A phenylalanine on a surface loop sits at the heart of this site on phytanoyl-CoA dioxygenase domain-containing protein 1, with acidic residues nearby.

The target sequence is: MACPSPSQLQKFQEDGFLVLEGFLSADECVTMQQRIGELVADMDVPVHCRIEFSTREDEQLRPKGESSKDYFLNSGDKIRFFFEKDVFDEKGNFLFPPEKSVNKIGHALHAYDPVFRSVTHSPKVQALARSLGFQVPVIVQSMYIFKQPHFGGEVLPHQDSTFLHTEPLGRLLGLWIALEDATLENGCLWFIPGSHTGGLSRRLVRTYAGSKLDITFLGSEPVRDASLFVPTPVRRGDLVLIHGEVVHKSEQKLSERSRHAYTFHLMESVDTVWSPDNWLQPTAELPFVPLYK

The starting design, an 83-residue minibinder, is: MSSEELQAERDELRDIAERIRRFYERRGMRRRLEVLGEMFDAGMDALDEGRAPEKVMRVFRRWLPQVLKEERLDEALDREDRQ

Predicted complex (target, then binder):
């Protein structure tokens, strides 16, 4: 699909988000979903790594069944599976079908899965990044989100730079691709237009209790006027550009369909510092991958 | 868990699932009916085996209020259409 027009670029600057319709074809979306089905069918997650994931920010600081938080904190250079709440018995066996229990997969699909690598580095993504003025964009993470209909996952208001902080702000871009229609009913995104200009309300940072690695929030999420949120329904294959500081959320009403999405984040690396206390860090095995090939 | 407690939980799970089933049938949500059936069968098996019954019940107890919320919205829209 075509790069943003000058008016679309201006709208992105004003609003902090932008929809690019028909970015992926239906066939491309189906291929990605088929690949995810293969990954889930072949997953072999040891019992001590079977982590129940919460979309609620206050629950994300709780122990998640791992002997340490290392499974999540070390996922930046792995393909790891995170699960819905209440899906494991006392022995760590699934209470429900495994494929209906997965919440998300992260955080290096872009590097280690050939299907997702190809989409992420596609000519259209590279051209888009050039049109947005990226000089040396790197991919800092990727994830596949299931939004399983039977668990009712709510994602509370947040800014992506809370989790993926850069100095200066304004250097992070989320690319969110709908692999199924995202509607009011099945969990489309909601944004506060223009909220990316108000700075960052909080950060998730690494901390140490003695030698033990932990995470905590600095700052707090303010109470926001619900009437300011604008729904952003999109069709399968549409791309939503998400400024790193724009406030957004999602909810799921009951519908017949899940809401699968593939998302990854770009950072402009020129004159930018990736904060050394971010939960996610590049490793020797996987440094941040340059987008331009 | 006592036999009476297990039977009470089985009865509650069955009642919750039936309430959800009727809503999905009314809306013609065939894919959701299939998921409900698979989740119900798995949940009932877990209850019968004594595997984390409190977690099984929490999953369904979270599911039902969402259905009830949607039913109220449908009723409100029907009243608006008739006015």
């Amino acid at each position: 699909m075509a790069c943003p027009s000058p008016s679309q670029l201006q709208k992105f600057q004003e609003d902090g988000f932008l929809v690019l319709e028909g970015f992926l074809s239906a066939d491309e979306c189906v291929t990605m979903q088929q690949r995810i089905g293969e990954l889930v069918a072949d997953m072999d997650v040891p019992v001590h790594c079977r982590i129940e994931f919460s979309t609620r920010e206050d629950e994300q600081l709780r122990p998640k069944g791992e002997s340490s938080k290392d499974y999540f904190l070390n996922s930046g250079d792995k393909i790891r599976f995170f699960f819905e709440k209440d899906v494991f018995d006392e022995k760590g066996n699934f209470l429900f079908p495994p494929e209906k229990s997965v919440n998300k997969i992260g955080h290096a699909l872009h590097a280690y899965d050939p299907v997702f690598r190809s989409v992420t580095h596609s000519p259209k993504v590279q051209a888009l990044a050039r049109s947005l003025g990226f000089q040396v964009p790197v991919i800092v993470q990727s994830m596949y989100i299931f939004k399983q209909p039977h668990f009712g996952g709510e994602v509370l208001p947040h800014q992506d730079s809370t989790f993926l902080h850069t100095e200066p702000l304004g250097r992070l871009l989320g690319l969110w691709i709908a692999l199924e229609d995202a509607t009011l009913e099945n969990g489309c995104l909601w944004f506060i237009p223009g909220s990316h200009t108000g700075g960052l309300s909080r950060r998730l940072v690494r901390t140490y209790a003695g030698s033990k690695l932990d995470i905590t929030f600095l700052g707090s999420e303010p109470v926001r006027d619900a009437s300011l949120f604008v729904p952003t329904p999109v069709r399968r294959g549409d791309l939503v550009l998400i400024h790193g500081e724009v406030v957004h959320k999602s909810e799921q009403k009951l519908s017949e369909r899940s809401r699968h999405a593939y998302t990854f984040h770009l950072m402009e690396s020129v004159d930018t510092v990736w904060s050394p206390d971010n939960w996610l860090q590049p490793t020797a095995e996987l440094p941040f991958v340059p987008l331009y090939k | 868990m006592s036999s009476e407690e297990l039977q009470a939980e089985r009865d509650e799970l069955r009642d919750i699932a039936e309430r959800i089933r009727r809503f999905y049938e009314r809306r013609g949500m065939r894919r959701r009916l299939e998921v409900l059936g698979e989740m119900f069968d798995a949940g009932m098996d877990a209850l019968d085996e004594g595997r984390a019954p409190e977690k099984v019940m929490r999953v369904f107890r979270r599911w039902l209020p969402q259905v009830l919320k949607e039913e109220r919205l449908d009723e409100a829209l029907d009243r608006e259409d008739r006015q």

The binder's second and third helices meet that residue, the target's Phe96, along with its His150 and Phe151. The loop joining those helices faces target Asp89 and Leu95, while the other end of the interface covers target Leu254 to Glu256. All structures and outcomes here are computed, so they are plausible predictions that no measurement has checked.

## Variant 1

Is replacing lysine 55 with isoleucine and valine 59 with arginine a gain or a loss for binding?

A predicted loss, so the starting design remains the running best. Isoleucine cannot keep Lys55's salt bridge to target Glu52 or its hydrogen bond to the target's Phe88 backbone. Arg59 adds hydrogen bonds to target His150 and the Lys85 backbone, but binder Arg62 loses its own bond to that backbone. The new bonds apparently fail to compensate.

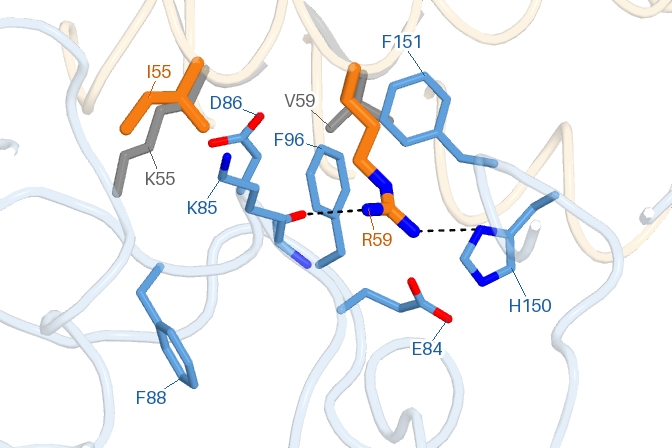
Valine 59 to arginine and lysine 55 to isoleucine, with old side chains gray, new ones orange, and target residues including Asp86, Phe88 and His150 blue. Each close-up shows one of several predicted models, with close polar atoms joined by dashes; the text goes by what most predictions agree on, which may be fewer bonds.

## Variant 2

Where does arginine 32 to tryptophan, with glycine 43 to leucine, stand against the running best?

Far behind in predicted binding. No reliable bound arrangement emerges, so only the old contacts offer clues. Arg32 hydrogen-bonds to target Pro149 and Ser255, which a rigid ring may be unable to match, and leucine may crowd target Phe96. Either replacement could be responsible.

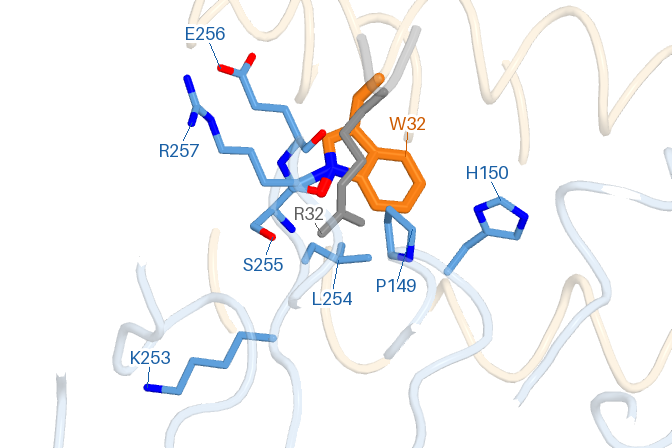
Arginine 32 to tryptophan, beside target Pro149, Ser255 and Glu256.

## Variant 3

Is phenylalanine 23 to valine, with arginine 32 to lysine, beneficial, detrimental or neutral?

Neutral, as modelled, and neither is kept. The smaller Val23 only grazes target Leu254, which loses binder Val67 but gains binder Arg27. Lys32 still lies against target Pro149 and Glu256 and bonds to the Ser255 backbone, suggesting that another long, positive side chain can serve here.

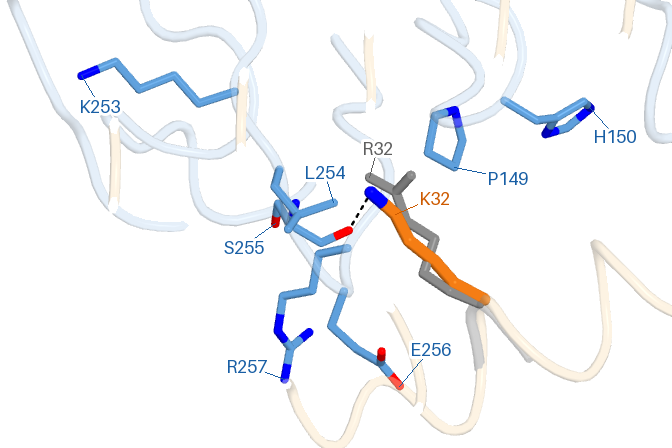
Arginine 32 to lysine, beside target Pro149, Ser255 and Glu256.

## Variant 4

Would arginine 31 to histidine, with leucine 73 to glutamate, strengthen the binder's grip?

Yes, predicted binding strengthens, and this becomes the running best. Where Arg31 simply rests against target Glu256, His31 makes a backbone hydrogen bond to it. Position 73, previously without a steady partner, now brushes target Lys253, whose charge complements glutamate. Either change could supply the gain.

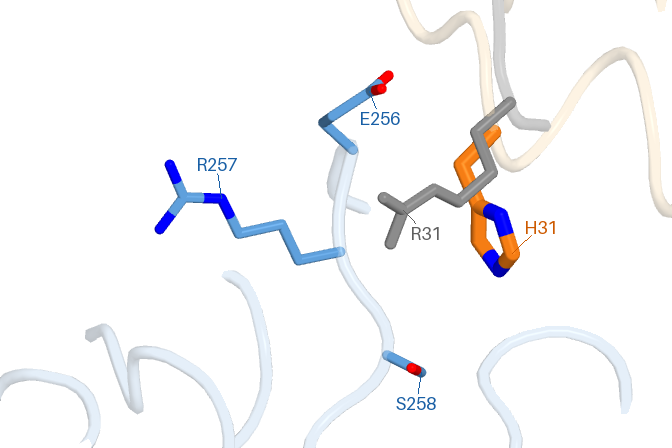
Arginine 31 to histidine, near target Glu256, Arg257 and Ser258.

## Variant 5

Does glycine 28 to arginine, with tryptophan 63 to tyrosine, weaken the interaction?

No, the computed interaction is essentially unaffected, and the running best stands. Position 28 remains at the fringe of target Glu256. Tyr63 keeps contact with target His150 and adds hydrogen bonds to the His150 and Phe151 backbones, while binder Met39 loses touch with His150. Extra hydrogen bonds need not help, perhaps because they replace bonds to water.

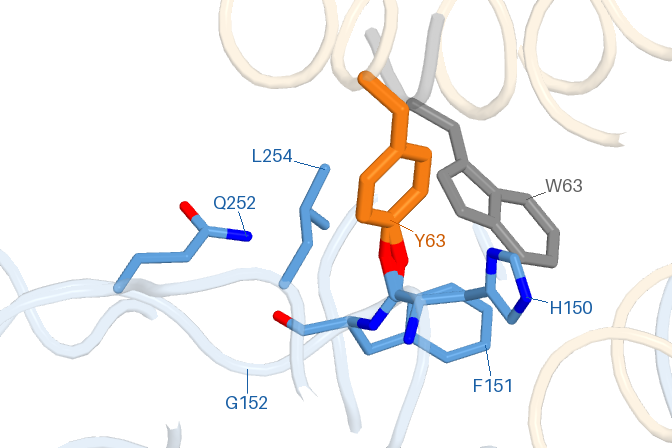
Tryptophan 63 to tyrosine, beside target His150 and Phe151.

## Variant 6

Is valine 59 to leucine, with phenylalanine 60 to leucine, a gain or a loss?

A large predicted loss, with no dependable placement of the binder. Both original residues press against target Phe96, and Val59 also meets target Asp86 and Phe151. Leucine is hydrophobic too, so the result suggests that shape matters at one or both positions.

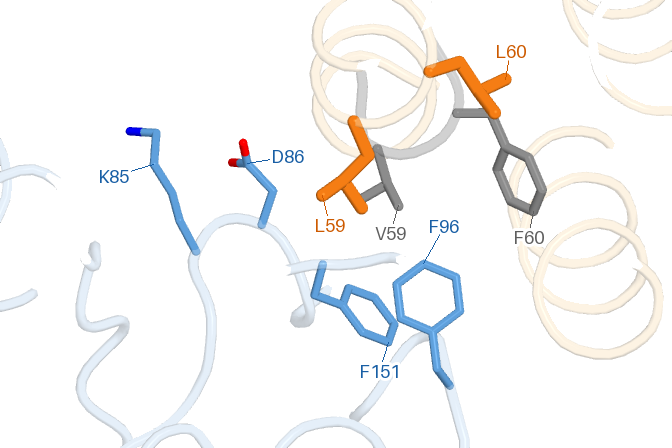
Valine 59 to leucine and phenylalanine 60 to leucine, near target Phe96 and Phe151.

## Variant 7

Where does methionine 29 to glutamate, with arginine 32 to tyrosine, stand relative to the running best?

Far behind, by prediction. Met29 lies along target Ser255 and Glu256, whereas Glu29 holds no lasting contact, possibly because the two glutamates repel. Tyr32 still reaches target Pro149 and Glu256 but lacks the hydrogen bonds that Arg32 makes, in the running best, to the target backbone at Lys253 and Ser255.

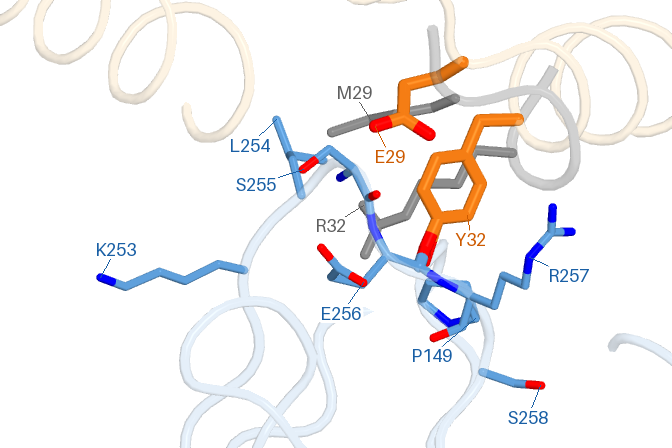
Arginine 32 to tyrosine and methionine 29 to glutamate, near target Pro149, Ser255 and Glu256.

## Variant 8

Which label fits arginine 51 to histidine with arginine 58 to lysine: beneficial, detrimental or neutral?

Strongly detrimental, as computed. The shorter His51 gives up a salt bridge to target Asp89 and a hydrogen bond to the target's Phe94 backbone. Lys58 stays against target Asp86 but loses the salt bridge despite remaining positive. Arginine's reach and forked tip probably suit this acidic loop.

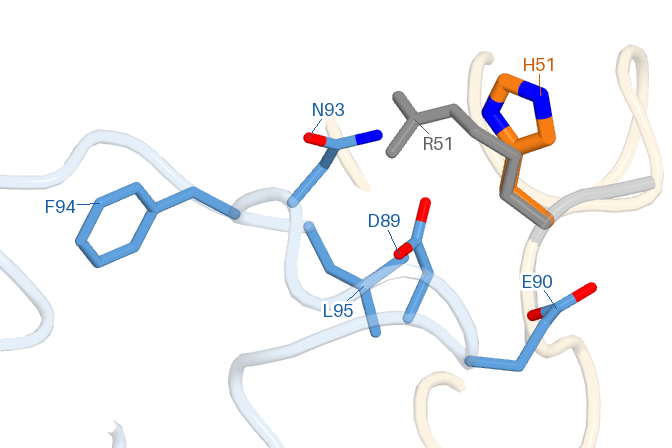
Arginine 51 to histidine, beside target Asp89, Phe94 and Leu95.

## Variant 9

Would aspartate 48 to asparagine, with proline 65 to alanine, strengthen the grip?

Yes, modelled binding improves, and both replacements join the running best. Neither position steadily touches the target before or after, so direct contacts do not explain the gain. Alanine may steady the third helix, since proline interrupts helical hydrogen bonding. Elsewhere, binder Arg32 exchanges its bond to the target's Ser255 backbone for one to target His150.

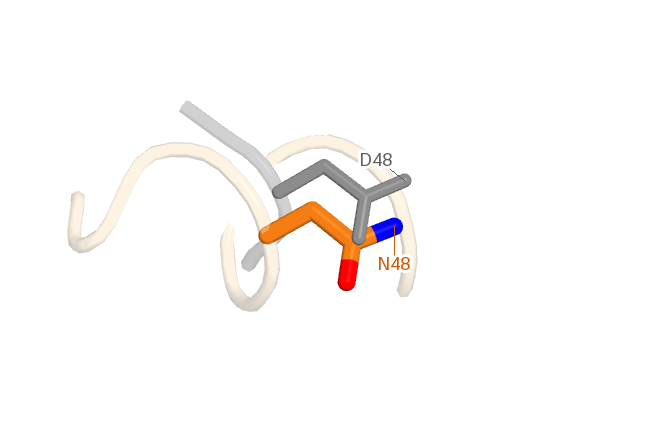
Aspartate 48 to asparagine, with no target residue near enough to draw.

## Variant 10

Does valine 35 to alanine, with arginine 58 to lysine, weaken the interaction?

Yes, it is predicted to weaken it. Val35 fits against target Lys100 and His150, while the smaller alanine only skims Lys100. Lys58 again fails to form the salt bridge to target Asp86. Both losses plausibly contribute.

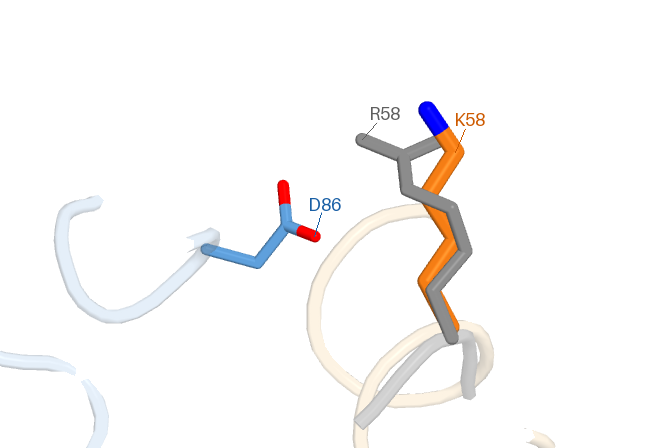
Arginine 58 to lysine, beside target Asp86.

## Variant 11

Is arginine 32 to serine, with glutamate 70 to tyrosine, a gain or a loss?

A loss, according to the prediction. The short Ser32 forfeits the hydrogen bond to target His150 and scarcely reaches target Ser255 and Glu256. Tyr70 stays against target Leu254 but drops glutamate's bond to that residue's backbone and its contact with target Lys253. Binder Gln66 and Val67 also let go of Leu254.

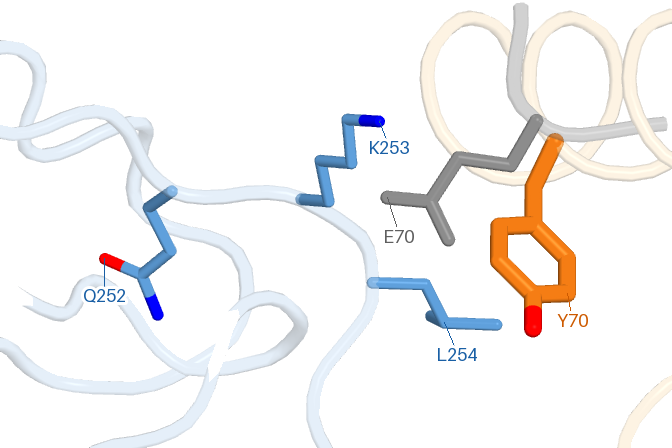
Glutamate 70 to tyrosine, near target Gln252, Lys253 and Leu254.

## Variant 12

Where does methionine 29 to arginine, with alanine 52 to leucine, stand against the running best?

Behind it in expected binding. Arg29 keeps methionine's contacts and adds a hydrogen bond to the target's Leu254 backbone. Leu52, however, loses alanine's backbone hydrogen bond to target Glu90 and its contact with target Leu95. The extra bulk may keep the binder's loop from seating closely.

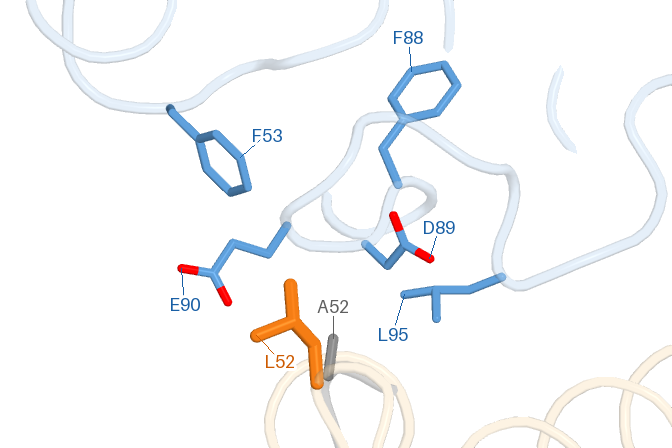
Alanine 52 to leucine, beside target Asp89, Glu90 and Leu95.

## Variant 13

Is alanine 42 to aspartate, with glycine 43 to valine, beneficial, detrimental or neutral?

Severely detrimental to predicted binding. Ala42 rests on target Phe96, but Asp42 leaves that ring, which is a poor partner for a negative charge. Val43 now leans on the ring, while binder Val56 loses it and binder Arg58 sits less closely against target Asp86. Misplaced charge, crowding or both may be the cause.

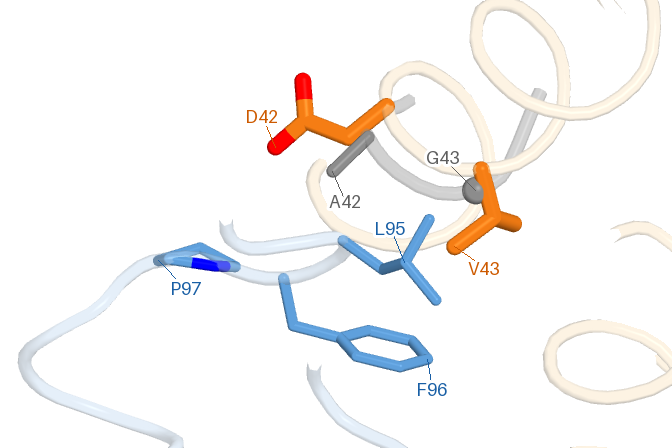
Alanine 42 to aspartate and glycine 43 to valine, near target Leu95, Phe96 and Pro97.

## Variant 14

Would valine 59 to tryptophan, with tryptophan 63 to threonine, strengthen the grip?

No, the modelled grip weakens greatly. Trp59 keeps target Phe96 and Phe151 and gains His150 but loses Asp86. Thr63 hardly reaches target His150 and abandons Leu254. Moving the large ring one helical turn apparently overfills one space, underfills the other, or both.

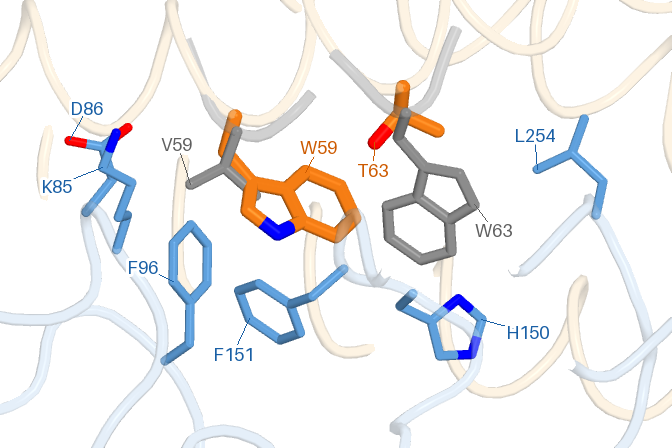
Valine 59 to tryptophan and tryptophan 63 to threonine, near target Phe96, His150 and Leu254.

## The resulting design

The overall best is variant 9, predicted to bind far better than the start. It carries arginine 31 to histidine, aspartate 48 to asparagine, proline 65 to alanine and leucine 73 to glutamate.

Its sequence is: MSSEELQAERDELRDIAERIRRFYERRGMRHRLEVLGEMFDAGMDALNEGRAPEKVMRVFRRWLAQVLKEEREDEALDREDRQ

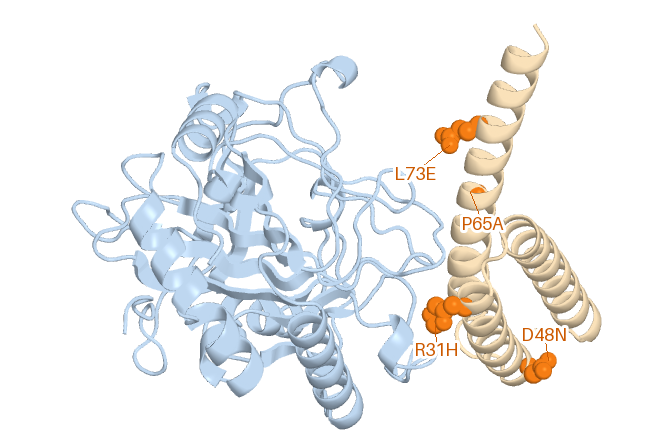
The whole final complex, with the target pale blue, the binder pale orange and side chains that differ from the start as orange spheres.

Because replacements come in pairs, preferences at single positions are inferences. Around target Phe96, His150 and Phe151, the predictions favor a closely fitted nonpolar surface made of binder Val35, Met39, Ala42, Val56, Val59 and Phe60, with tryptophan or tyrosine at 63.

Facing target Asp89, Asp86 and Glu52, they favor binder Arg51, Arg58 and Lys55 respectively. Along target Leu254 to Glu256, they favor binder Met29, His31 and Glu70, with arginine or perhaps lysine at 32. A third helix without proline at 65 may also help.

The predictions argue against adding bulk at binder positions 43, 52 and 59, placing acids at 29 or 42, putting aromatic or very short side chains at 32, and shortening the arginines that reach the target's acidic loop.